Editing a nanobody against a Virgibacillus glutaredoxin family protein

The target, a glutaredoxin family protein from Virgibacillus (possibly one domain of it): MNERNVIVYVSDDCSQCDKLLAHLNTLNVNFQTKNVSENHEYMEQLQEKGVFGTPVTFVDDQMVLGLQKNKINRILSAGNQGSTFFSSEYGSY

The starting nanobody: QVQLQESGGGLVQPGGSLRLSCAASGSVSSIEMAGWYRQPPGKQREWVATIYSEDKTFYADSVKGRFAISRDNAKNTVYLQMNDLKPEDTAVYYCNALIDGRISWGQGTQVTVSS

Modelled complex:
């Protein structure tokens, strides 16, 4: 299995956050959410990185600001190429 | 691959001004977010300012009104104008930038404010 570390920072009353999470669900991607409205430590984590908005998606060590579906799709697909995550015995992906 | 290089640091008297530059080179598409950070002597690195691609800016309270972040997309360069400098602004200043999903950091430039 190829497992990506996907973390999404979200906030309450955020329509773009809802759309992003729905998009990730359609991609069948395992992810965690960190709600900055529920835990101020999450807000501090973003602000220390200079980020002042949600949603923000981390895919492993890459960061995607806002609702950028095409960029998320590309980042997830890049991890698939030539990789051994689901088919090391069968070749690249 | 993107490389960032800071310049413009130096020694300045209190009340003086400096302008820092952060030039991006390599496979630079567009800068979605860039920031300045500083590490005072013996302390942890701290956030100073952020600029987004739509030119929205944010500042730490300690520099608000004295520092201004800006950028020149044609030159792939981000600037920090520092005015009314104080001894507590002494630090190594680092820039970073988010380009194509990855954050790159510069190596830092020393700013020393001394009477």
């Amino acid at each position: 299995m190829n497992e990506r570390n996907v973390i999404v920072y979200v906030s309450d009353d955020c329509s773009q956050c809802d759309k992003l999470l729905a998009h990730l669900n359609t991609l069948n991607v395992n992810f965690q959410t960190k709600n900055v409205s529920e835990n101020h430590e999450y807000m501090e984590q973003l602000q220390e990185k200079g980020v002042f908005g949600t949603p923000v998606t981390f895919v492993d060590d890459q960061m995607v600001l806002g609702l950028q579906k095409n960029k998320i799709n590309r980042i997830l697909s890049a991890g698939n190429q030539g990789s051994t995550f689901f088919s090391s015995e069968y070749g690249s992906y | 691959q993107v490389q960032l290089q800071e310049s413009g640091g130096g020694l300045v008297q209190p009340g003086g001004s400096l302008r820092l530059s952060c030039a991006a080179s390599g496979s630079v598409s567009s800068i979605e977010m860039a920031g300045w950070y500083r590490q005072p002597p013996g302390k942890q690195r701290e956030w100073v300012a952020t600029i987004y691609s739509e030119d929205k800016t944010f500042y730490a309270d300690s520099v608000k009104g004295r520092f201004a972040i800006s950028r020149d997309n044609a030159k792939n360069t981000v600037y920090l104008q520092m005015n009314d400098l104080k001894p507590e602004d002494t630090a190594v200043y680092y820039c970073n930038a988010l380009i194509d999903g990855r954050i790159s950091w510069g190596q830092g430039t020393q700013v020393t404010v001394s009477s």

The site combined a target loop (G50 to G53), a strand (Q62 to L65) with nearby D61 and Q68, and flanking helical residues. Initially, the binder's Y37, W47, T50, Y52 and F58 met the loop region, while M33, L98 and I103 lay against the strand. Binder G101 hydrogen-bonded to target M63, backbone to backbone, and binder E32 and R102 formed salt bridges with target K71 and D61, respectively. Positions are numbered sequentially along each chain, without an antibody scheme.

All structures and outcomes here were computed rather than measured, and real binding may differ.

Variant 1. Changing E to I at position 32 and R to K at position 102 ranked far below the starting design. Binder E32 had hydrogen-bonded to target Q68 and paired with K71, neither of which an isoleucine side chain can do. Lysine kept the charge at 102 but has less reach. No reliable pose emerged to show which mattered.

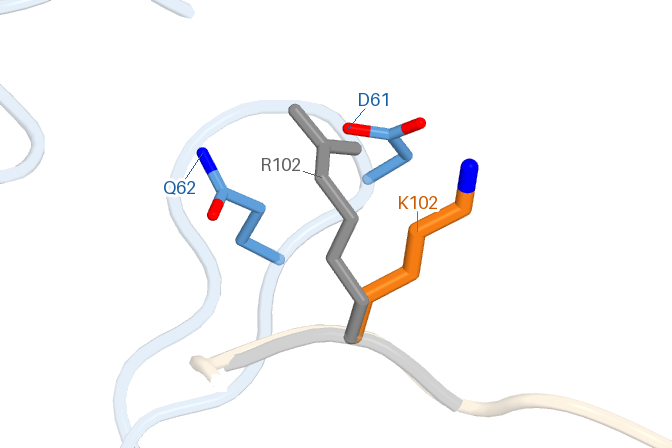
R to K at position 102 near target D61 and Q62, overlaid on the earlier pose, with the old side chain gray, the new orange and target residues blue. In every panel, a dashed line is a polar contact in that particular model; the text follows the consensus of the predictions, so the two can differ.

Variant 2. With E to K at position 32 and G to S at position 101, binding was predicted to diminish sharply. The placement was uncertain, but a positive charge where glutamate had met target K71 plausibly replaced attraction with repulsion. The serine's own effect could not be separated.

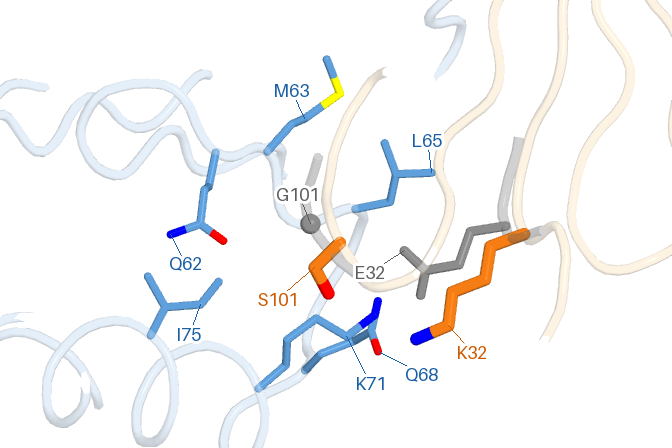
G to S at position 101 and E to K at position 32, overlaid on the earlier pose near target M63, Q68 and K71.

Variant 3. The calculation strongly disfavored E to Y at position 32 with G to L at position 101. Tyrosine removed the charge facing target K71, and leucine may have crowded the backbone pairing with target M63. Neither idea could be checked without a dependable pose.

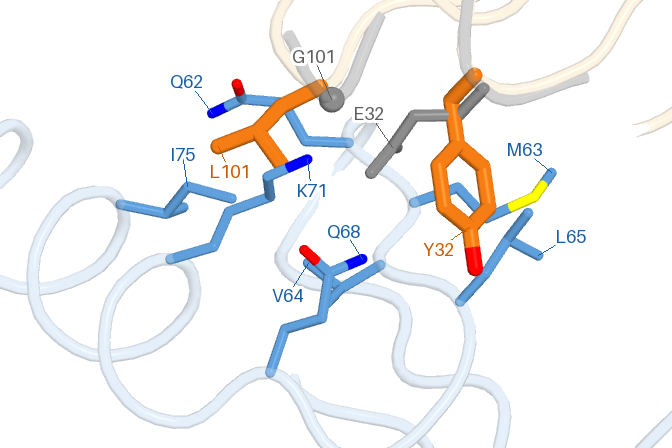
G to L at position 101 and E to Y at position 32, overlaid on the earlier pose near target M63, Q68 and K71.

Variant 4. Three edits, E to V at position 32, T to V at position 50 and Y to V at position 52, ranked much lower. Binder T50 and Y52, in CDR2, had hydrogen-bonded to the target loop's backbone. Valine's side chain offers neither hydrogen bonds nor charge, and the complex was left unresolved.

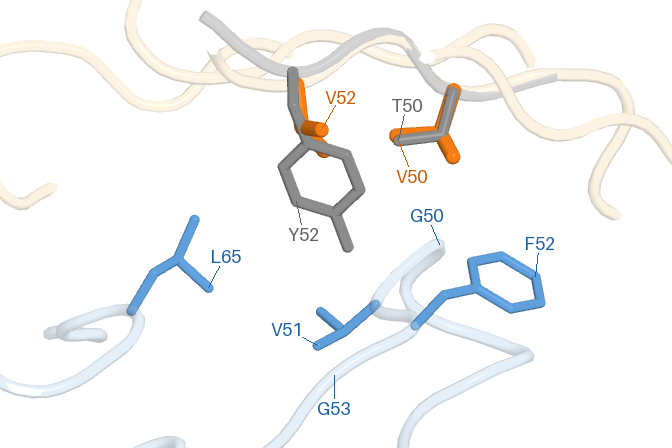
Y to V at position 52 and T to V at position 50, overlaid on the earlier pose near target G50, F52 and L65.

Variant 5. E to Q at position 32 plus R to L at position 102 was predicted to impair binding severely. Glutamine resembles glutamate in shape, but the pair of edits removed the charges facing target K71 and D61, perhaps explaining why no convincing pose was found.

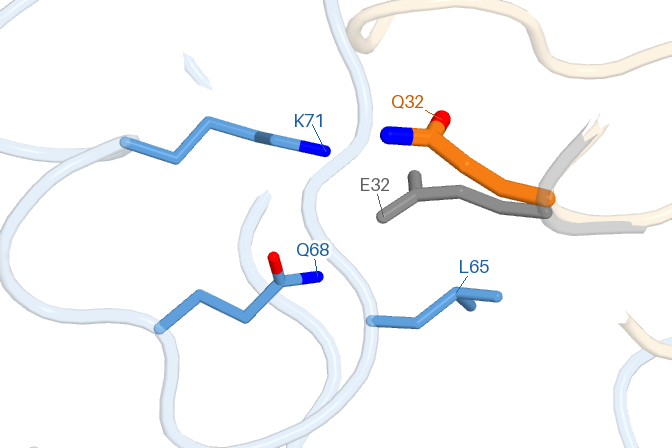
E to Q at position 32, overlaid on the earlier pose near target L65, Q68 and K71.

Variant 6. F to D at position 58 and R to S at position 102 ranked lower. Aspartate is a poor substitute for a ring resting on target F52, and serine cannot form a salt bridge with target D61. The pose was again too uncertain to read new contacts.

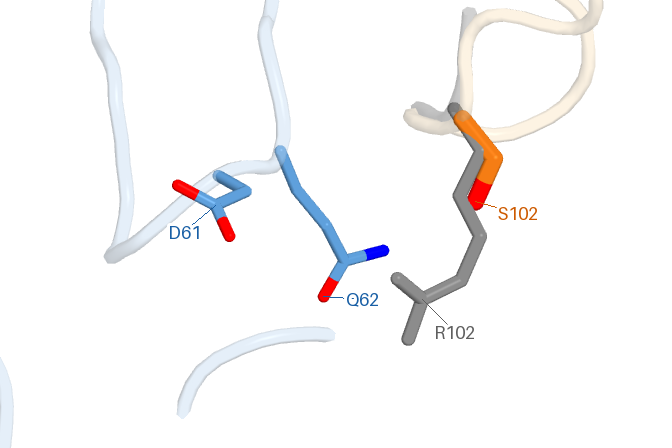
R to S at position 102, with target D61 and Q62.

Variant 7. The modelled interface deteriorated greatly with T to Q at position 50, Y to S at position 52 and R to T at position 102. The new residues were all polar, but hydrogen bonds also need the right reach, which may have been lost at the target loop. No trustworthy placement remained.

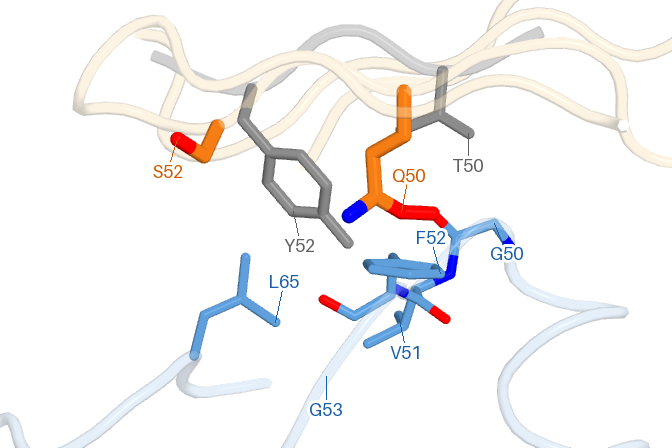
T to Q at position 50 and Y to S at position 52, with target G50, F52 and L65.

Variant 8. Y to L at position 52, F to I at position 58 and G to D at position 101 were together disfavored by the calculation. Binder I58 still touched target F52. Binder D101 kept its backbone bond, packed against target K71 and I75, and paired with K71's charge, while binder E32 gained contact with L65. However, binder L52 had no lasting contact, a loss that may have outweighed these gains.

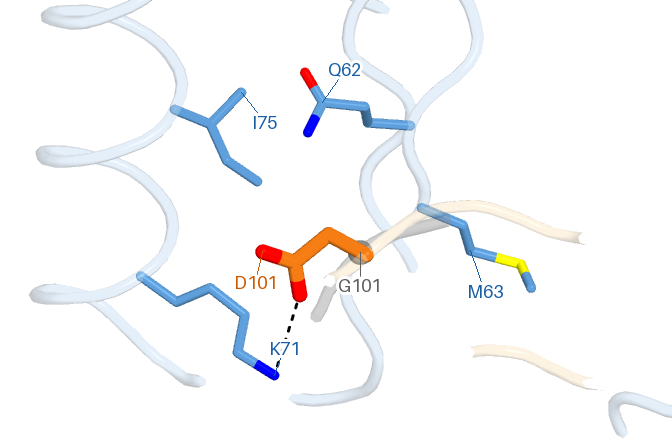
G to D at position 101, with target Q62, M63, K71 and I75.

Variant 9. E to D at position 54 and G to A at position 101 ranked far higher, making this the best design so far. Neither residue at 54 consistently touched the target. Binder A101 kept the backbone bond to target M63 and added packing against Q62. Its methyl group, perhaps also stiffening CDR3, was the likelier cause, though it was not tested alone.

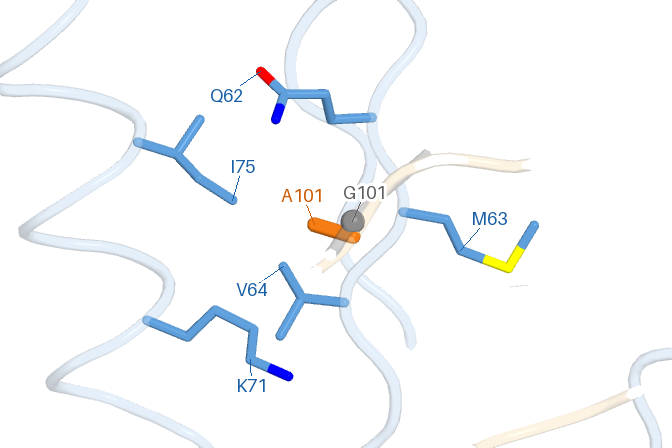
G to A at position 101, with target Q62, M63 and V64.

Variant 10. The next edits, M to L at position 33, K to N at position 56 and A to G at position 101, were predicted to weaken binding greatly. Binder L33 kept target L65 but lost V51 and M63, and binder Y52 lost its bond to target G50. Position 56 made no regular contact either way. Restoring glycine surrendered the packing on target Q62.

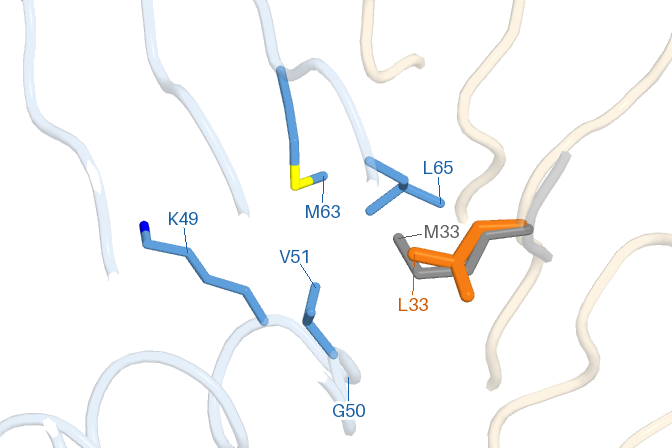
M to L at position 33, with target V51, M63 and L65.

Variant 11. Y to F at position 52, A to L at position 101 and R to K at position 102 ranked far below the best design so far. Phenylalanine lacks the hydroxyl with which tyrosine could bond to the target loop, and leucine may have been too bulky beside target Q62. With no reliable pose, both remained inferences.

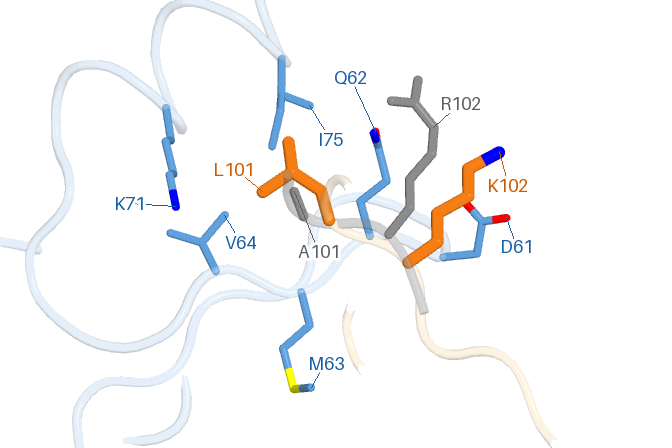
A to L at position 101 and R to K at position 102, with target D61, Q62 and M63.

Variant 12. The calculation favored M to L at position 33 with I to V at position 103, and both were carried forward. The contacts did not explain the gain: binder L33 touched only target L65, V103 merely grazed target M63, and Y52 again lost its bond to target G50. Since L33 was tolerated here, the return to glycine became the likelier culprit in variant 10.

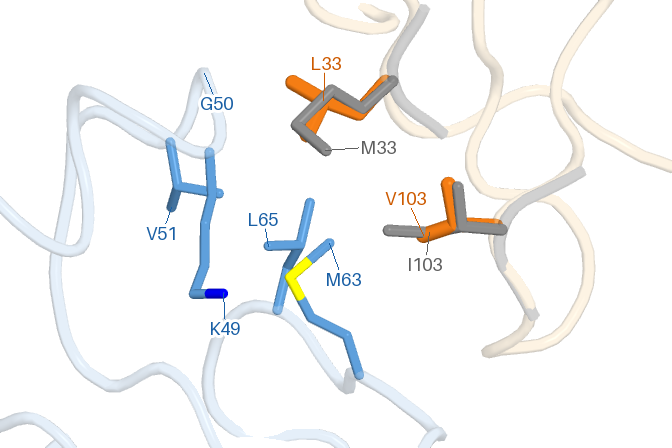
M to L at position 33 and I to V at position 103, with target V51, M63 and L65.

Variant 13. The modelled interface improved with T to S at position 50, K to N at position 56 and A to T at position 101, giving a new best design so far. Binder S50 kept its hydrogen bond to target G50 but lost the packing, and N56 had no persistent contact. Binder T101 retained the backbone pairing, hydrogen-bonded to target Q62 and packed against Q62, K71 and I75. Neighboring D100 gained a backbone hydrogen bond to K71. Threonine's compact mix of hydroxyl and methyl probably suited this partly polar spot.

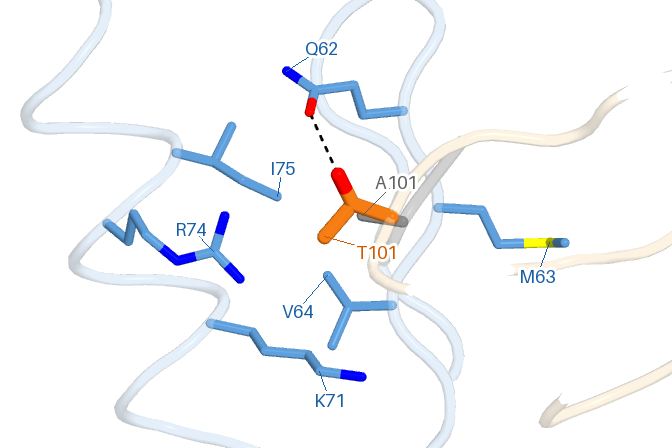
A to T at position 101, with target Q62, M63, K71 and I75.

Variant 14. Y to I at position 52 and V to Y at position 103 ranked much lower. Binder Y103 reached the backbone of target K49 and packed against M63. Binder I52, though, lost the bond to target F52 and the packing on L65, suggesting that new contacts elsewhere could not compensate.

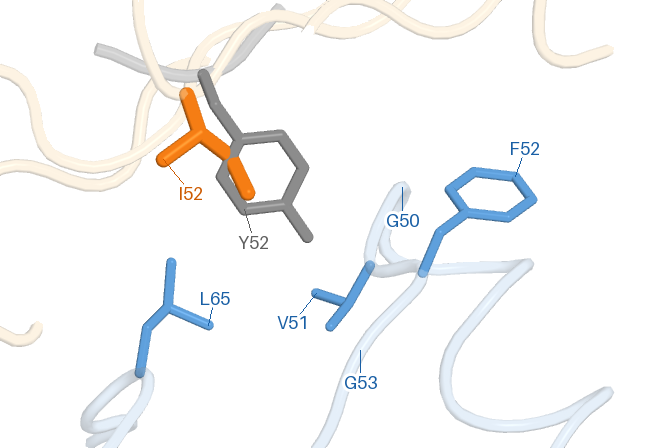
Y to I at position 52, with target G50, F52 and L65.

Variant 15. Predicted binding fell steeply with L to Q at position 33, F to L at position 58 and D to M at position 100. These put a polar group where leucine had met target L65, removed the ring against target F52, and gave up binder D100's salt bridge with target R74. The uncertain pose left their shares unknown.

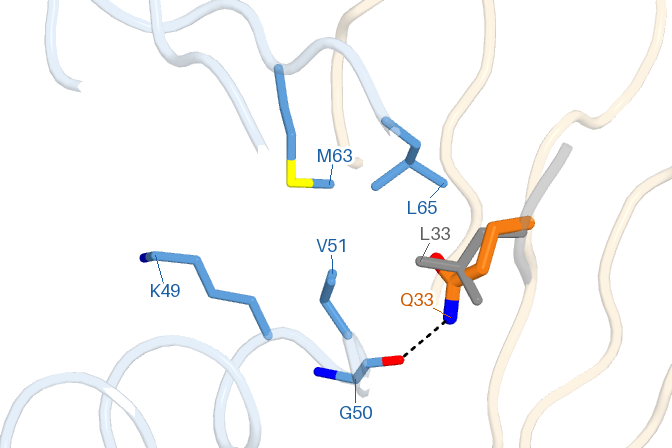
L to Q at position 33, with target V51, M63 and L65.

Variant 16. Y to N at position 52, L to D at position 98 and D to Q at position 100 were heavily disfavored by the calculation. No dependable pose emerged. Binder L98 had covered target M63 and L65, where burying a charge would probably be costly, and the tyrosine and the partner for target R74 were also gone.

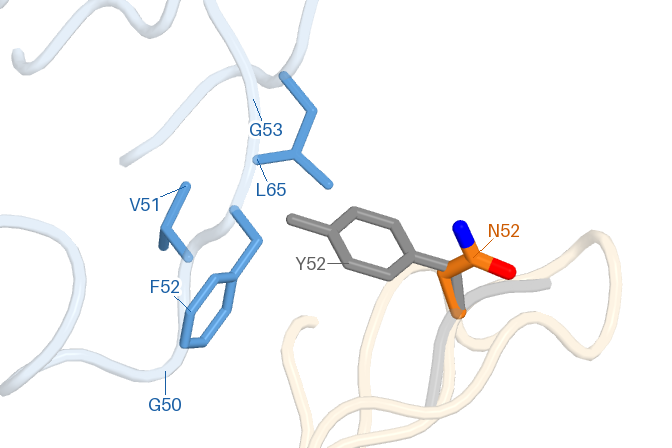
Y to N at position 52, overlaid on the earlier pose near target G50, F52 and L65.

Variant 17. L to W at position 98 with R to M at position 102 ranked lower. Binder W98 packed against target Q62 and M63 but left L65. Binder M102 kept target Q62 without the salt bridge to D61, and D100 lost its backbone bond to target K71. The larger ring may have shifted CDR3.

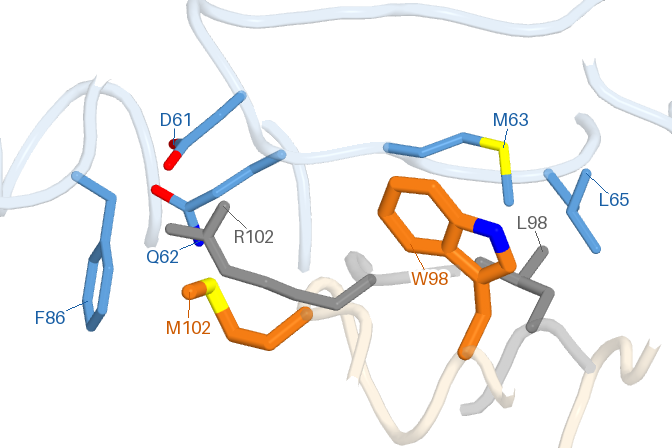
L to W at position 98 and R to M at position 102, with target D61, Q62, M63 and L65.

Variant 18. After L to Y at position 33, S to G at position 50 and Y to I at position 52, the modelled interface deteriorated badly. Binder Y33 touched target G50 instead of L65, the binder's G50 and I52 made no sustained contact, and W47 lost target E48. The hold on both loop and strand appeared to loosen.

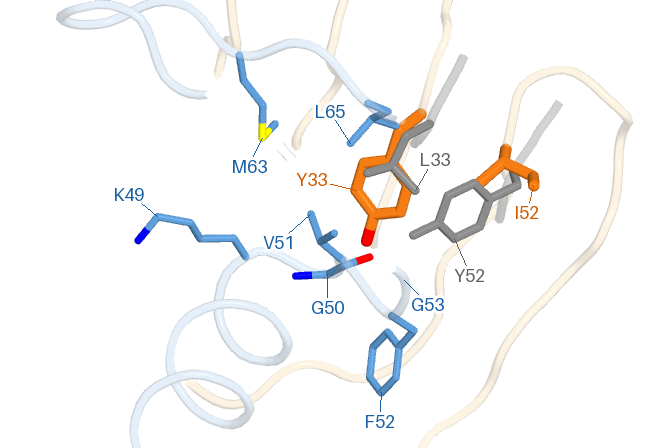
L to Y at position 33 and Y to I at position 52, with target G50, F52 and L65.

Variant 19. Y to S at position 52 and D to E at position 100 were predicted to impair binding. Binder E100 kept the salt bridge with target R74 but lost the backbone bond to K71. Binder S52, probably too short, had no stable contact, although S50 gained packing on target G50.

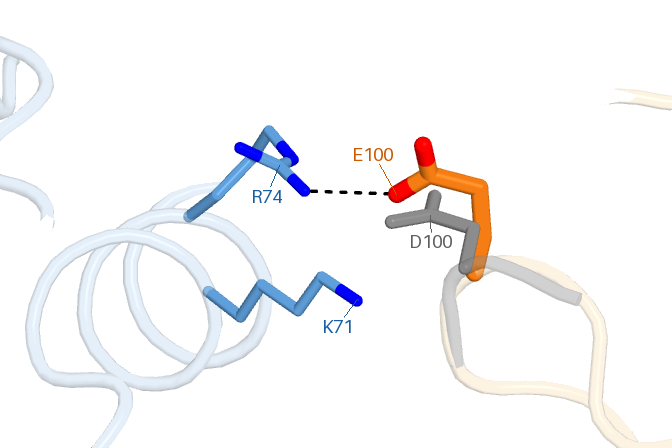
D to E at position 100, with target K71 and R74.

Variant 13 was the overall best, ranking far above the start with a confidently predicted interface. It carried L33, S50, D54, N56, T101 and V103: QVQLQESGGGLVQPGGSLRLSCAASGSVSSIELAGWYRQPPGKQREWVASIYSDDNTFYADSVKGRFAISRDNAKNTVYLQMNDLKPEDTAVYYCNALIDTRVSWGQGTQVTVSS

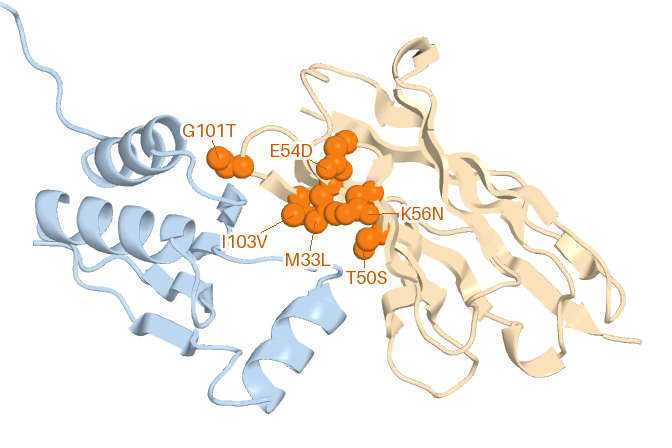
The final complex, with the target pale blue, the binder pale orange and side chains that differ from the start as orange spheres.

Along the target strand, the predictions favored a small side chain at binder position 101, alanine or threonine, that preserved the backbone bond to M63 while reaching Q62. They also favored leucines at binder positions 33 and 98 over the hydrophobic patch of M63 and L65. At the target loop, they favored binder Y52 and a small hydroxyl residue at 50 for backbone hydrogen bonds, supported by Y37 and by packing from W47 and F58. Around the edges, they favored complementary charges: binder E32 for target K71, D100 for R74 and R102 for D61.

Every variant that replaced binder E32, Y52 or R102 ranked lower, as did those with bulky residues at 101 or polar ones at 33 or 98. Because edits always came in groups, these are patterns rather than isolated effects. The predictions favored keeping those charges and the tyrosine, and adding contacts with compact side chains.